Side-chain changes in a nanobody against a Coriobacteriia serine protease

The target is a serine protease from Coriobacteriia, possibly a single domain of the protein. The site is built mostly from loops, with some helix and strand residues, and mixes aromatic side chains with polar and charged ones. The binder is a 122-residue nanobody.

Target sequence: MYEPSRVLASFYVAGFQFGEGALVLGDLTVGARLEMVLEPDNPHDPSAIALRFAGKRIGYIPAEHNELFATMLYYGHADALECIIQQVSPERSPWHQVRAAVYIADARSVQQ

Starting nanobody: AVQLQASGGGFVQPGGSLRLSCAASGFTFSLSTMGWFRQAPGKEREFVSAINGSGDTTYYADSVKGRFTISRDNSKNTVYLQMNSLRAEDTATYYCAAQDERNRYSPEPLYWGQGTQVTVSS

Predicted complex (target, then binder):
Amino acid sequence: MYEPSRVLASFYVAGFQFGEGALVLGDLTVGARLEMVLEPDNPHDPSAIALRFAGKRIGYIPAEHNELFATMLYYGHADALECIIQQVSPERSPWHQVRAAVYIADARSVQQ
Amino acid sequence: AVQLQASGGGFVQPGGSLRLSCAASGFTFSLSTMGWFRQAPGKEREFVSAINGSGDTTYYADSVKGRFTISRDNSKNTVYLQMNSLRAEDTATYYCAAQDERNRYSPEPLYWGQGTQVTVSS
Repeated sequence: MYEPSRVLASFYVAGFQFGEGALVLGDLTVGARLEMVLEPDNPHDPSAIALRFAGKRIGYIPAEHNELFATMLYYGHADALECIIQQVSPERSPWHQVRAAVYIADARSVQQ
Repeated sequence: AVQLQASGGGFVQPGGSLRLSCAASGFTFSLSTMGWFRQAPGKEREFVSAINGSGDTTYYADSVKGRFTISRDNSKNTVYLQMNSLRAEDTATYYCAAQDERNRYSPEPLYWGQGTQVTVSS
């Protein structure tokens, strides 16, 4: 039986080195959820989506992936999306320490 | 226009030291992450070291940790790489790279310098 992947995008978290990511790097784990927060007033990218962990901004969804997700979040469909940490590599460059993916939520009913 | 000018390379014997400099212009240096990368002939470019805008967070590849020290002088818009205990494996062209805060939405450094050659040989 075919079941399509729920992964919509996979990426290194952009700008990890500019936020508070270093303060929480030791607490980041594979499978942890990240909060997606719109920044519509961002002067450099009106589609910017900040990623937060434990209330701290650790970076952004890369601009090449963010337009559809920003639209969905703007119109109130945050519940359709989950952003999940896929990789934490503290020994790598600041550009490659954290990898995440956005998944579409499985909203199909579960019969019990 | 963004410019990154790396210098300080040369020939050195194993165990020796070199200090690389990278002078920067065209962006807000104190708000940028600066990095050093290297590429040996026939190999992929690899990360060496990086430093955040304030200079209080530094990053090193495992292969250079304990031997190389990155630093920056925001008054001179310059980043440095002090390379001690050099080995033949450190032979490469060393590139200065930068990403300023305005471009924090890119997953990679935006600006690259021309590079400076480091050769470690007997």

Every structure and outcome here is computed by modelling rather than measured. Residues are numbered sequentially along each chain, not by an antibody scheme. The nanobody meets the site with its framework and its binding loops, CDR1, CDR2 and CDR3. Each design mutates the best design so far and is compared with it, and a mutation is carried forward only where stated.

1. Gln99→Phe replaces a CDR3 glutamine that hydrogen-bonds to target Gln17 and Trp95 and rests against Phe18 and Trp95. The mutation is predicted to destabilize the complex. The nanobody can no longer be placed reliably, so the new contacts are unknown. A likely cause is that phenylalanine cannot supply the amide's hydrogen bonds.

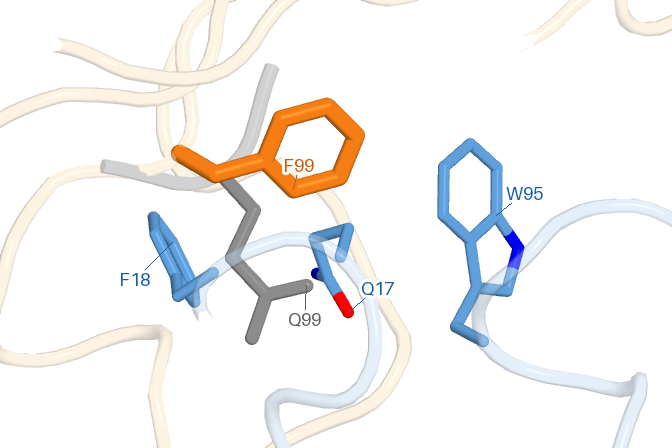
Gln99→Phe, with the old side chain in gray, the new one in orange and target Gln17, Phe18 and Trp95 in blue. Throughout, dashed lines are the polar contacts of just the one model drawn; the text follows the consensus of the predictions, so the two can differ.

2. Tyr105→Leu changes a CDR3 tyrosine that hydrogen-bonds to target Asn42, touches His44, Asp45, Ala48 and Tyr60, and shares a backbone hydrogen bond with Ala63. With leucine present, predicted binding is enhanced, and the mutation is carried forward. Leucine keeps the backbone bond and nestles among target Asp45, Ala48, Tyr60 and Ala63, suggesting that a compact hydrophobic fit matters more than the bond to Asn42. Elsewhere, binder Glu101 gains a hydrogen bond to target His44, binder Pro107 meets target Tyr12, and binder Arg104 comes close to target Arg57.

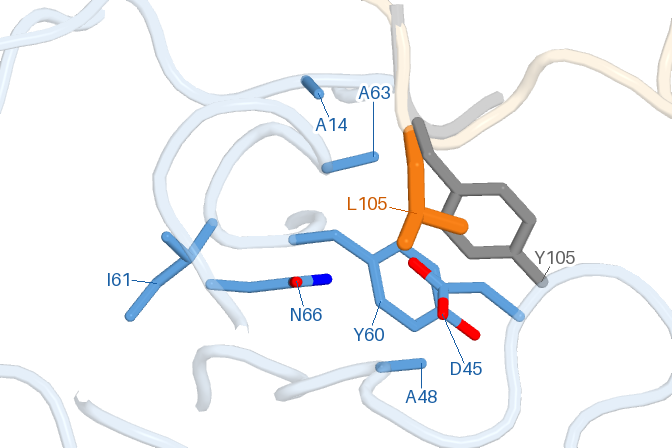
Tyr105→Leu among target Asp45, Ala48, Tyr60 and Ala63.

3. Tyr59→Leu alters a CDR2 tyrosine that lies against target Pro94. In this variant, modelled recognition of the target is poorer. Leucine still touches Pro94. Binder Phe37 and Glu108 gain contacts with target Ser93 and His96, respectively, while binder Ala50 loses target Trp95. A flat aromatic ring probably suits the proline better than a branched chain does.

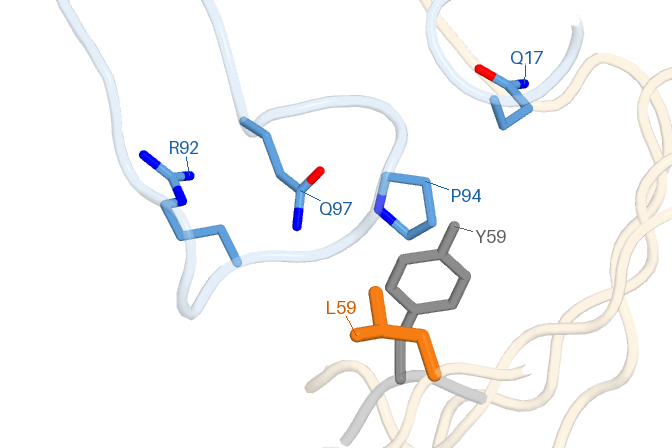
Tyr59→Leu beside target Arg92, Pro94 and Gln97.

4. Gln99→Tyr puts a phenol ring in place of the amide that bonds to target Gln17 and Trp95. The computed outcome is a much less stable complex. No dependable binding arrangement emerges. Tyrosine can form hydrogen bonds, but its hydroxyl sits at the end of a long, rigid group and probably cannot reproduce glutamine's geometry.

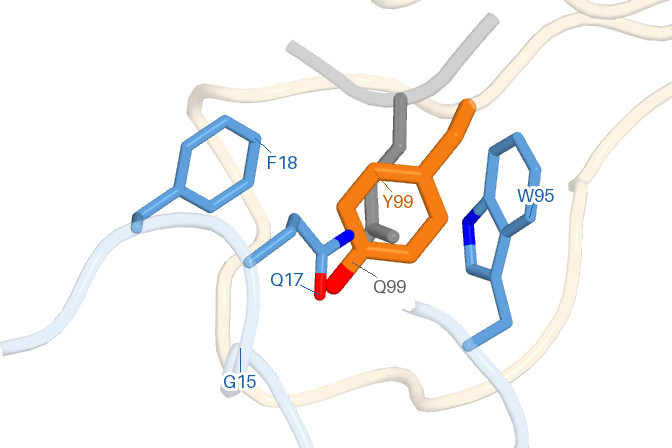
Gln99→Tyr with target Gly15, Gln17, Phe18 and Trp95.

5. Tyr59→Met exchanges the ring on target Pro94 for a flexible, sulfur-containing chain. With methionine here, binding appears diminished in the prediction. The nanobody's position becomes uncertain, leaving no contacts to interpret, but the result suggests that hydrophobicity alone does not replace the ring.

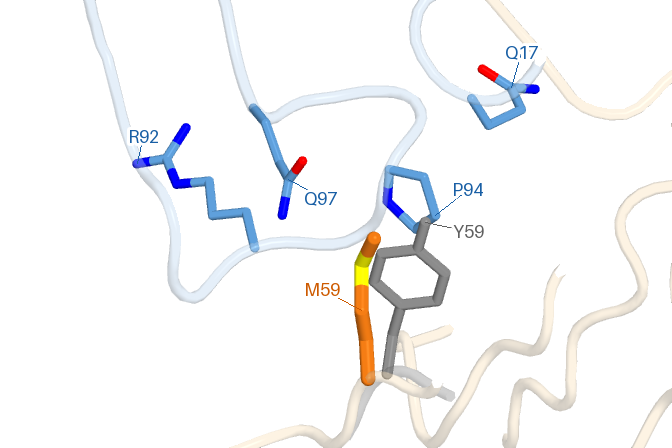
Tyr59→Met near target Arg92, Pro94 and Gln97.

6. Leu110→Asn introduces a polar side chain at a CDR3 position with no consistent target contact. Recognition is predicted to be better, and the mutation joins Tyr105→Leu in the best design so far. Asparagine makes no lasting contact either. Binder Pro107 now touches target Ala14, while binder Glu101 loses its bond to target His44. These shifts do not clearly explain the gain, which may come indirectly through the loop's shape.

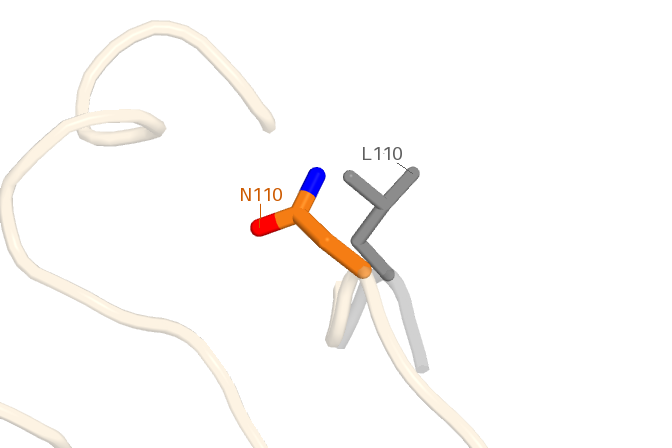
Leu110→Asn, with no target residue near enough to be drawn.

7. Pro109→Ile replaces a CDR3 proline that sits against target Trp95. The mutation destabilizes the modelled complex. Isoleucine still touches Trp95, and new contacts even appear, from binder Phe47 to target Arg92 and from binder Glu101 and Arg104 to target His44. Added contacts need not mean a better interface: proline's compact ring and constrained backbone may be worth more.

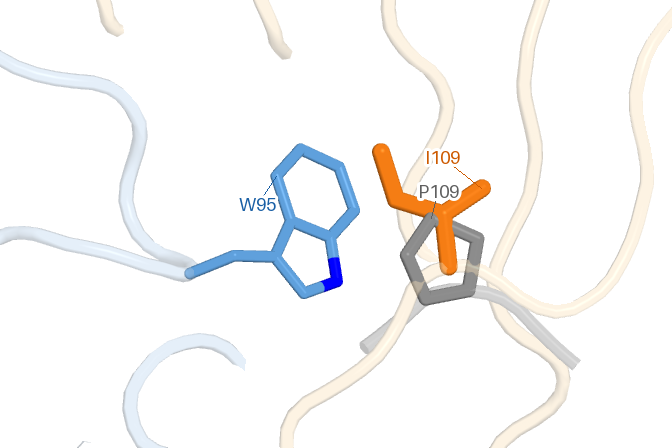
Pro109→Ile next to target Trp95.

8. Pro107→Gly removes a CDR3 ring that contacts target Tyr12, Ala14 and Pro62. In its absence, predicted binding is diminished. Glycine only grazes target Ala14 and Trp95. The change probably costs both hydrophobic contact and loop rigidity, since glycine gives the backbone much more freedom.

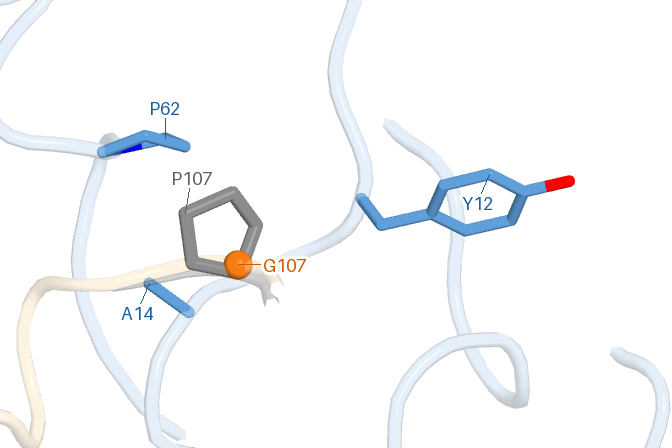
Pro107→Gly with target Tyr12, Ala14 and Pro62.

9. Tyr59→Ala cuts the side chain lying on target Pro94 down to a methyl group. This variant is expected to recognize the target less well. Alanine still reaches Pro94, and binder Glu101 regains its hydrogen bond to target His44, but a methyl presumably covers too little of the proline.

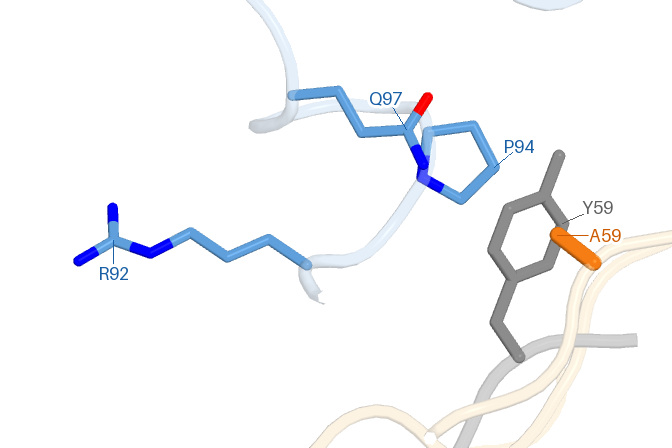
Tyr59→Ala beside target Arg92, Pro94 and Gln97.

10. Arg104→Glu reverses the charge of a CDR3 residue that bonds backbone to backbone with target Gly15, leans on Phe18 and Tyr60, and lies near Arg57. The predicted result is a far more stable complex, and the mutation is kept alongside Tyr105→Leu + Leu110→Asn. Glutamate preserves the backbone bond and the aromatic contacts while forming a salt bridge with target Arg57. Turning repulsion between positive charges into attraction most likely explains the size of the gain.

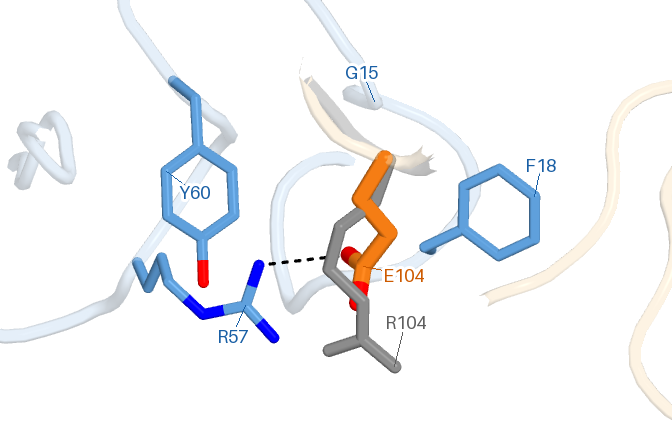
Arg104→Glu among target Gly15, Phe18, Arg57 and Tyr60.

11. Pro109→Phe places an aromatic ring where proline meets target Trp95. With this mutation, computed binding is greatly diminished. The prediction settles on no trustworthy placement of the nanobody. Aromatic rings often pair well, but here there may be too little room, or the loop may depend on proline for its shape.

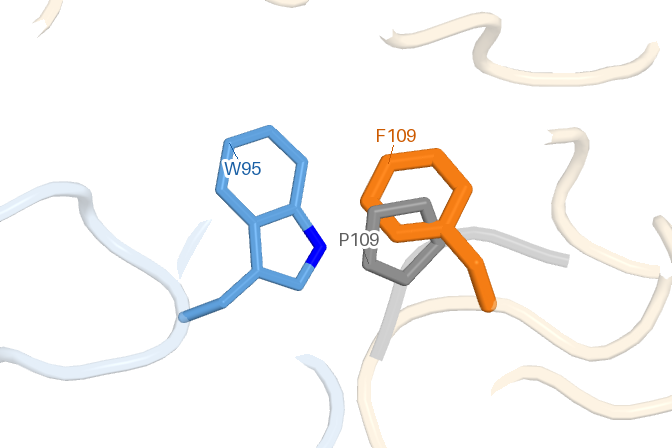
Pro109→Phe next to target Trp95.

12. Ser106→Asn enlarges a polar CDR3 residue that only brushes target Ala14 and Gly15. Modelled recognition is about the same, so serine stays. Asparagine makes the same faint contacts, and binder Glu108 picks up a contact with target His96. Neither side chain at position 106 seems to contribute much.

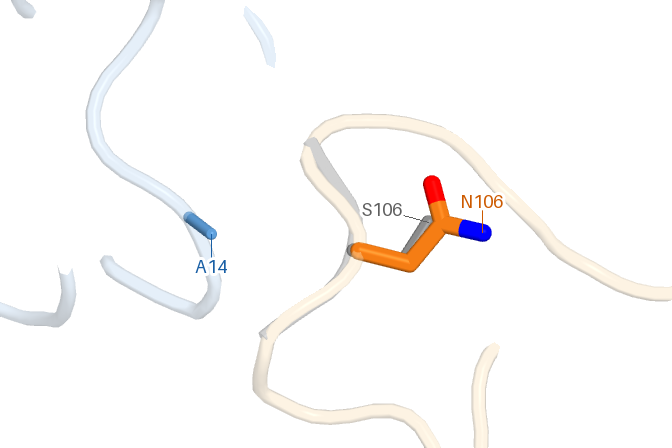
Ser106→Asn near target Ala14.

13. Ala50→Met lengthens a small CDR2 side chain that fits against target Pro94 and Trp95. The mutation is predicted to destabilize the complex severely. Methionine touches the same residues, so the contacts alone do not explain the loss. Alanine may already fill the available space, with anything as long as methionine straining the fit.

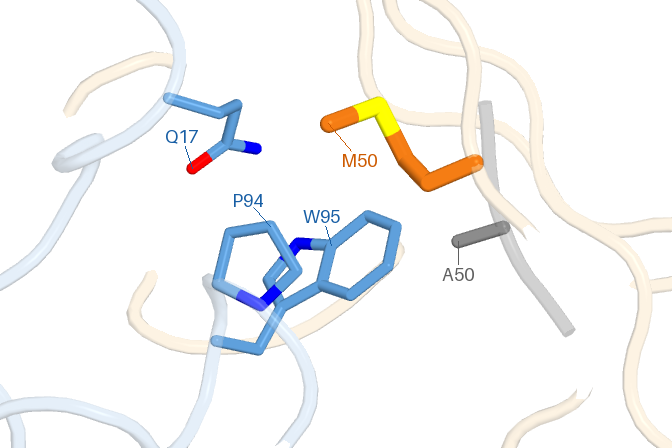
Ala50→Met with target Gln17, Pro94 and Trp95.

14. Thr33→Ala trims a CDR1 threonine in contact with target Gln17 and Trp95. In the presence of alanine, modelled binding is weaker. The new residue touches target Gln17 and Phe18 but no longer Trp95, while binder Phe47 reaches target Arg92. Losing contact with the tryptophan is the likely cost.

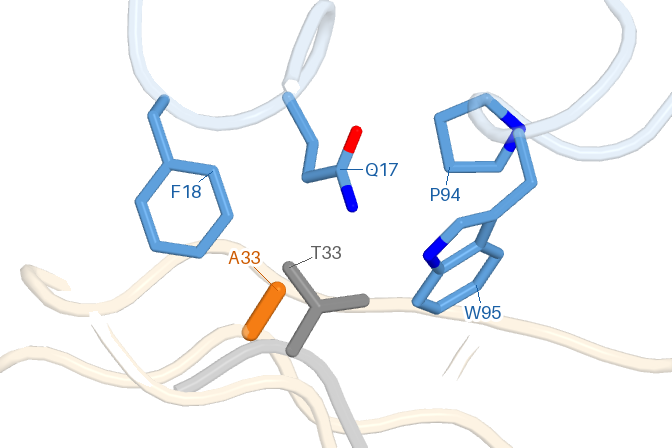
Thr33→Ala among target Gln17, Phe18, Pro94 and Trp95.

15. Ser32→Phe adds a large ring at a CDR1 position that just skims target Phe18. Predicted recognition is far poorer in this variant. The ring finds no stable partner on the target, and neighboring binder Thr33 loses target Gln17. Binder Glu101 gains contact with target Phe18, and binder Arg102 a backbone hydrogen bond to target His44. The added bulk may disturb how CDR1 sits.

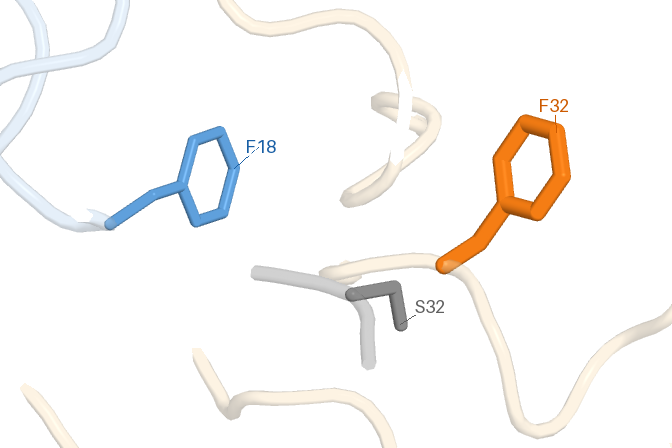
Ser32→Phe near target Phe18.

16. Gln99→Ile swaps the amide bonded to target Gln17 and Trp95 for a branched hydrocarbon of similar size. The modelled complex is strongly destabilized. Isoleucine remains against target Phe18 and Trp95, but the hydrogen bonds are gone. Together with the phenylalanine and tyrosine designs, this suggests that the position needs precisely placed polar groups.

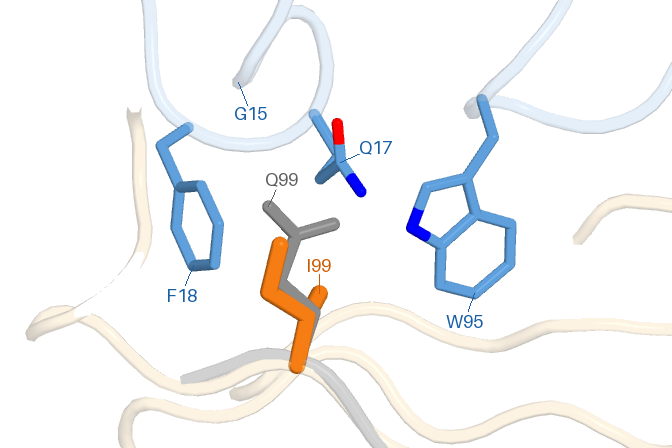
Gln99→Ile with target Gly15, Gln17, Phe18 and Trp95.

17. Asp100→Glu extends an acidic CDR3 residue that makes only glancing contact with target Phe18. With the longer side chain, binding is predicted to weaken. Glutamate's contact is just as slight, and binder Glu101 now rests on Phe18. The contacts offer no clear reason, though aspartate may help to shape the loop.

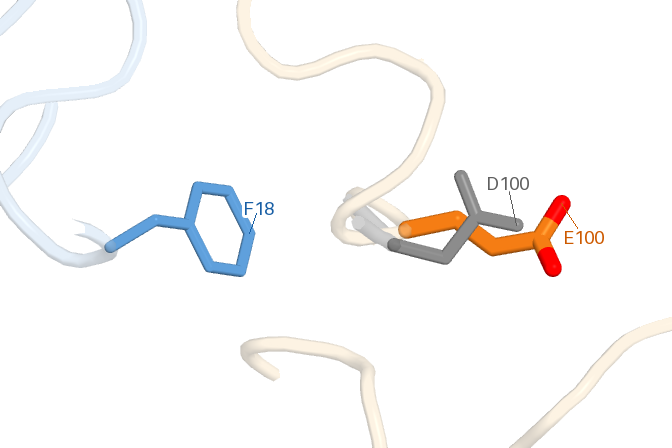
Asp100→Glu near target Phe18.

18. Tyr59→Val substitutes a short, branched side chain for the ring on target Pro94. Computed recognition is poorer. Valine comes only fleetingly into contact with target Pro90, Arg92, Pro94 and Gln97. As with leucine, methionine and alanine, a nonaromatic residue seems unable to match tyrosine's broad face.

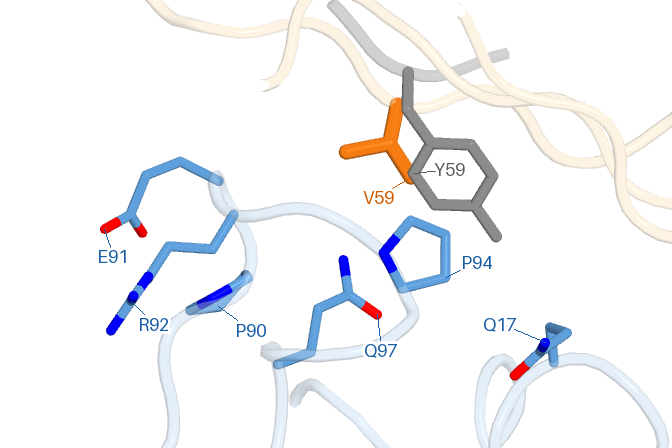
Tyr59→Val beside target Pro90, Arg92, Pro94 and Gln97.

19. Pro109→Trp puts the largest aromatic side chain where proline touches target Trp95. The predicted outcome is a large loss of complex stability. No reliable arrangement is found for the nanobody. Both aromatic replacements do more harm than isoleucine, which suggests that bulk adds to the cost of losing proline.

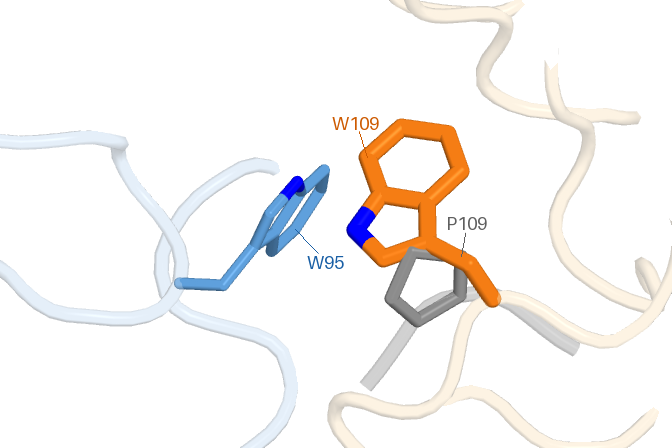
Pro109→Trp next to target Trp95.

The best design overall carries Arg104→Glu + Tyr105→Leu + Leu110→Asn, all in CDR3. Its interface is modelled with confidence, and it is predicted to bind far better than the starting nanobody.

Final nanobody: AVQLQASGGGFVQPGGSLRLSCAASGFTFSLSTMGWFRQAPGKEREFVSAINGSGDTTYYADSVKGRFTISRDNSKNTVYLQMNSLRAEDTATYYCAAQDERNELSPEPNYWGQGTQVTVSS

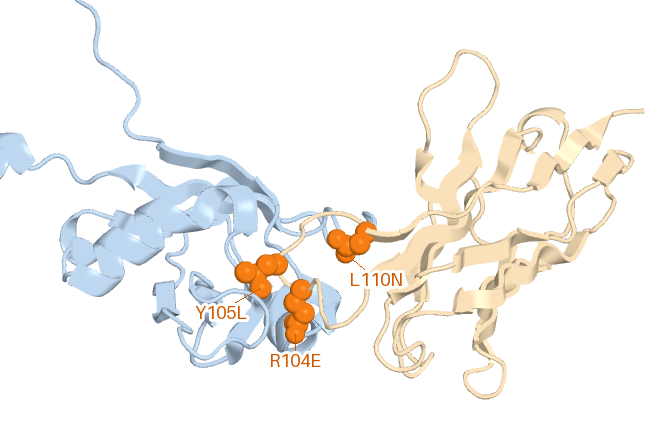
The final complex, with the target in pale blue, the binder in pale orange and the side chains that differ from the start as orange spheres.

The predictions favor a binder that fits closely around target Pro94 and Trp95. On the nanobody, that means threonine at 33, a small alanine at 50, an aromatic tyrosine at 59 and proline at 109, with glutamine at 99 to hydrogen-bond to target Gln17 and Trp95. Binder framework residues Phe37 and Phe47 also line this patch, and binder Arg102 touches target His44 elsewhere, though none of these is varied here.

Around target Tyr60, the predictions favor an acidic side chain at binder position 104, facing target Arg57, and a compact hydrophobic one at 105, with their backbone bonds to target Gly15 and Ala63 intact. They also prefer proline at binder position 107, against target Ala14 and Pro62. Away from close contact, the binder does better with asparagine than leucine at 110 and with aspartate than glutamate at 100, while 106 accepts serine or asparagine. The features to avoid in the binder, as modelled, are a positive charge at 104, extra bulk at 32, 50 or 109, and loss of the amide at 99 or the ring at 59.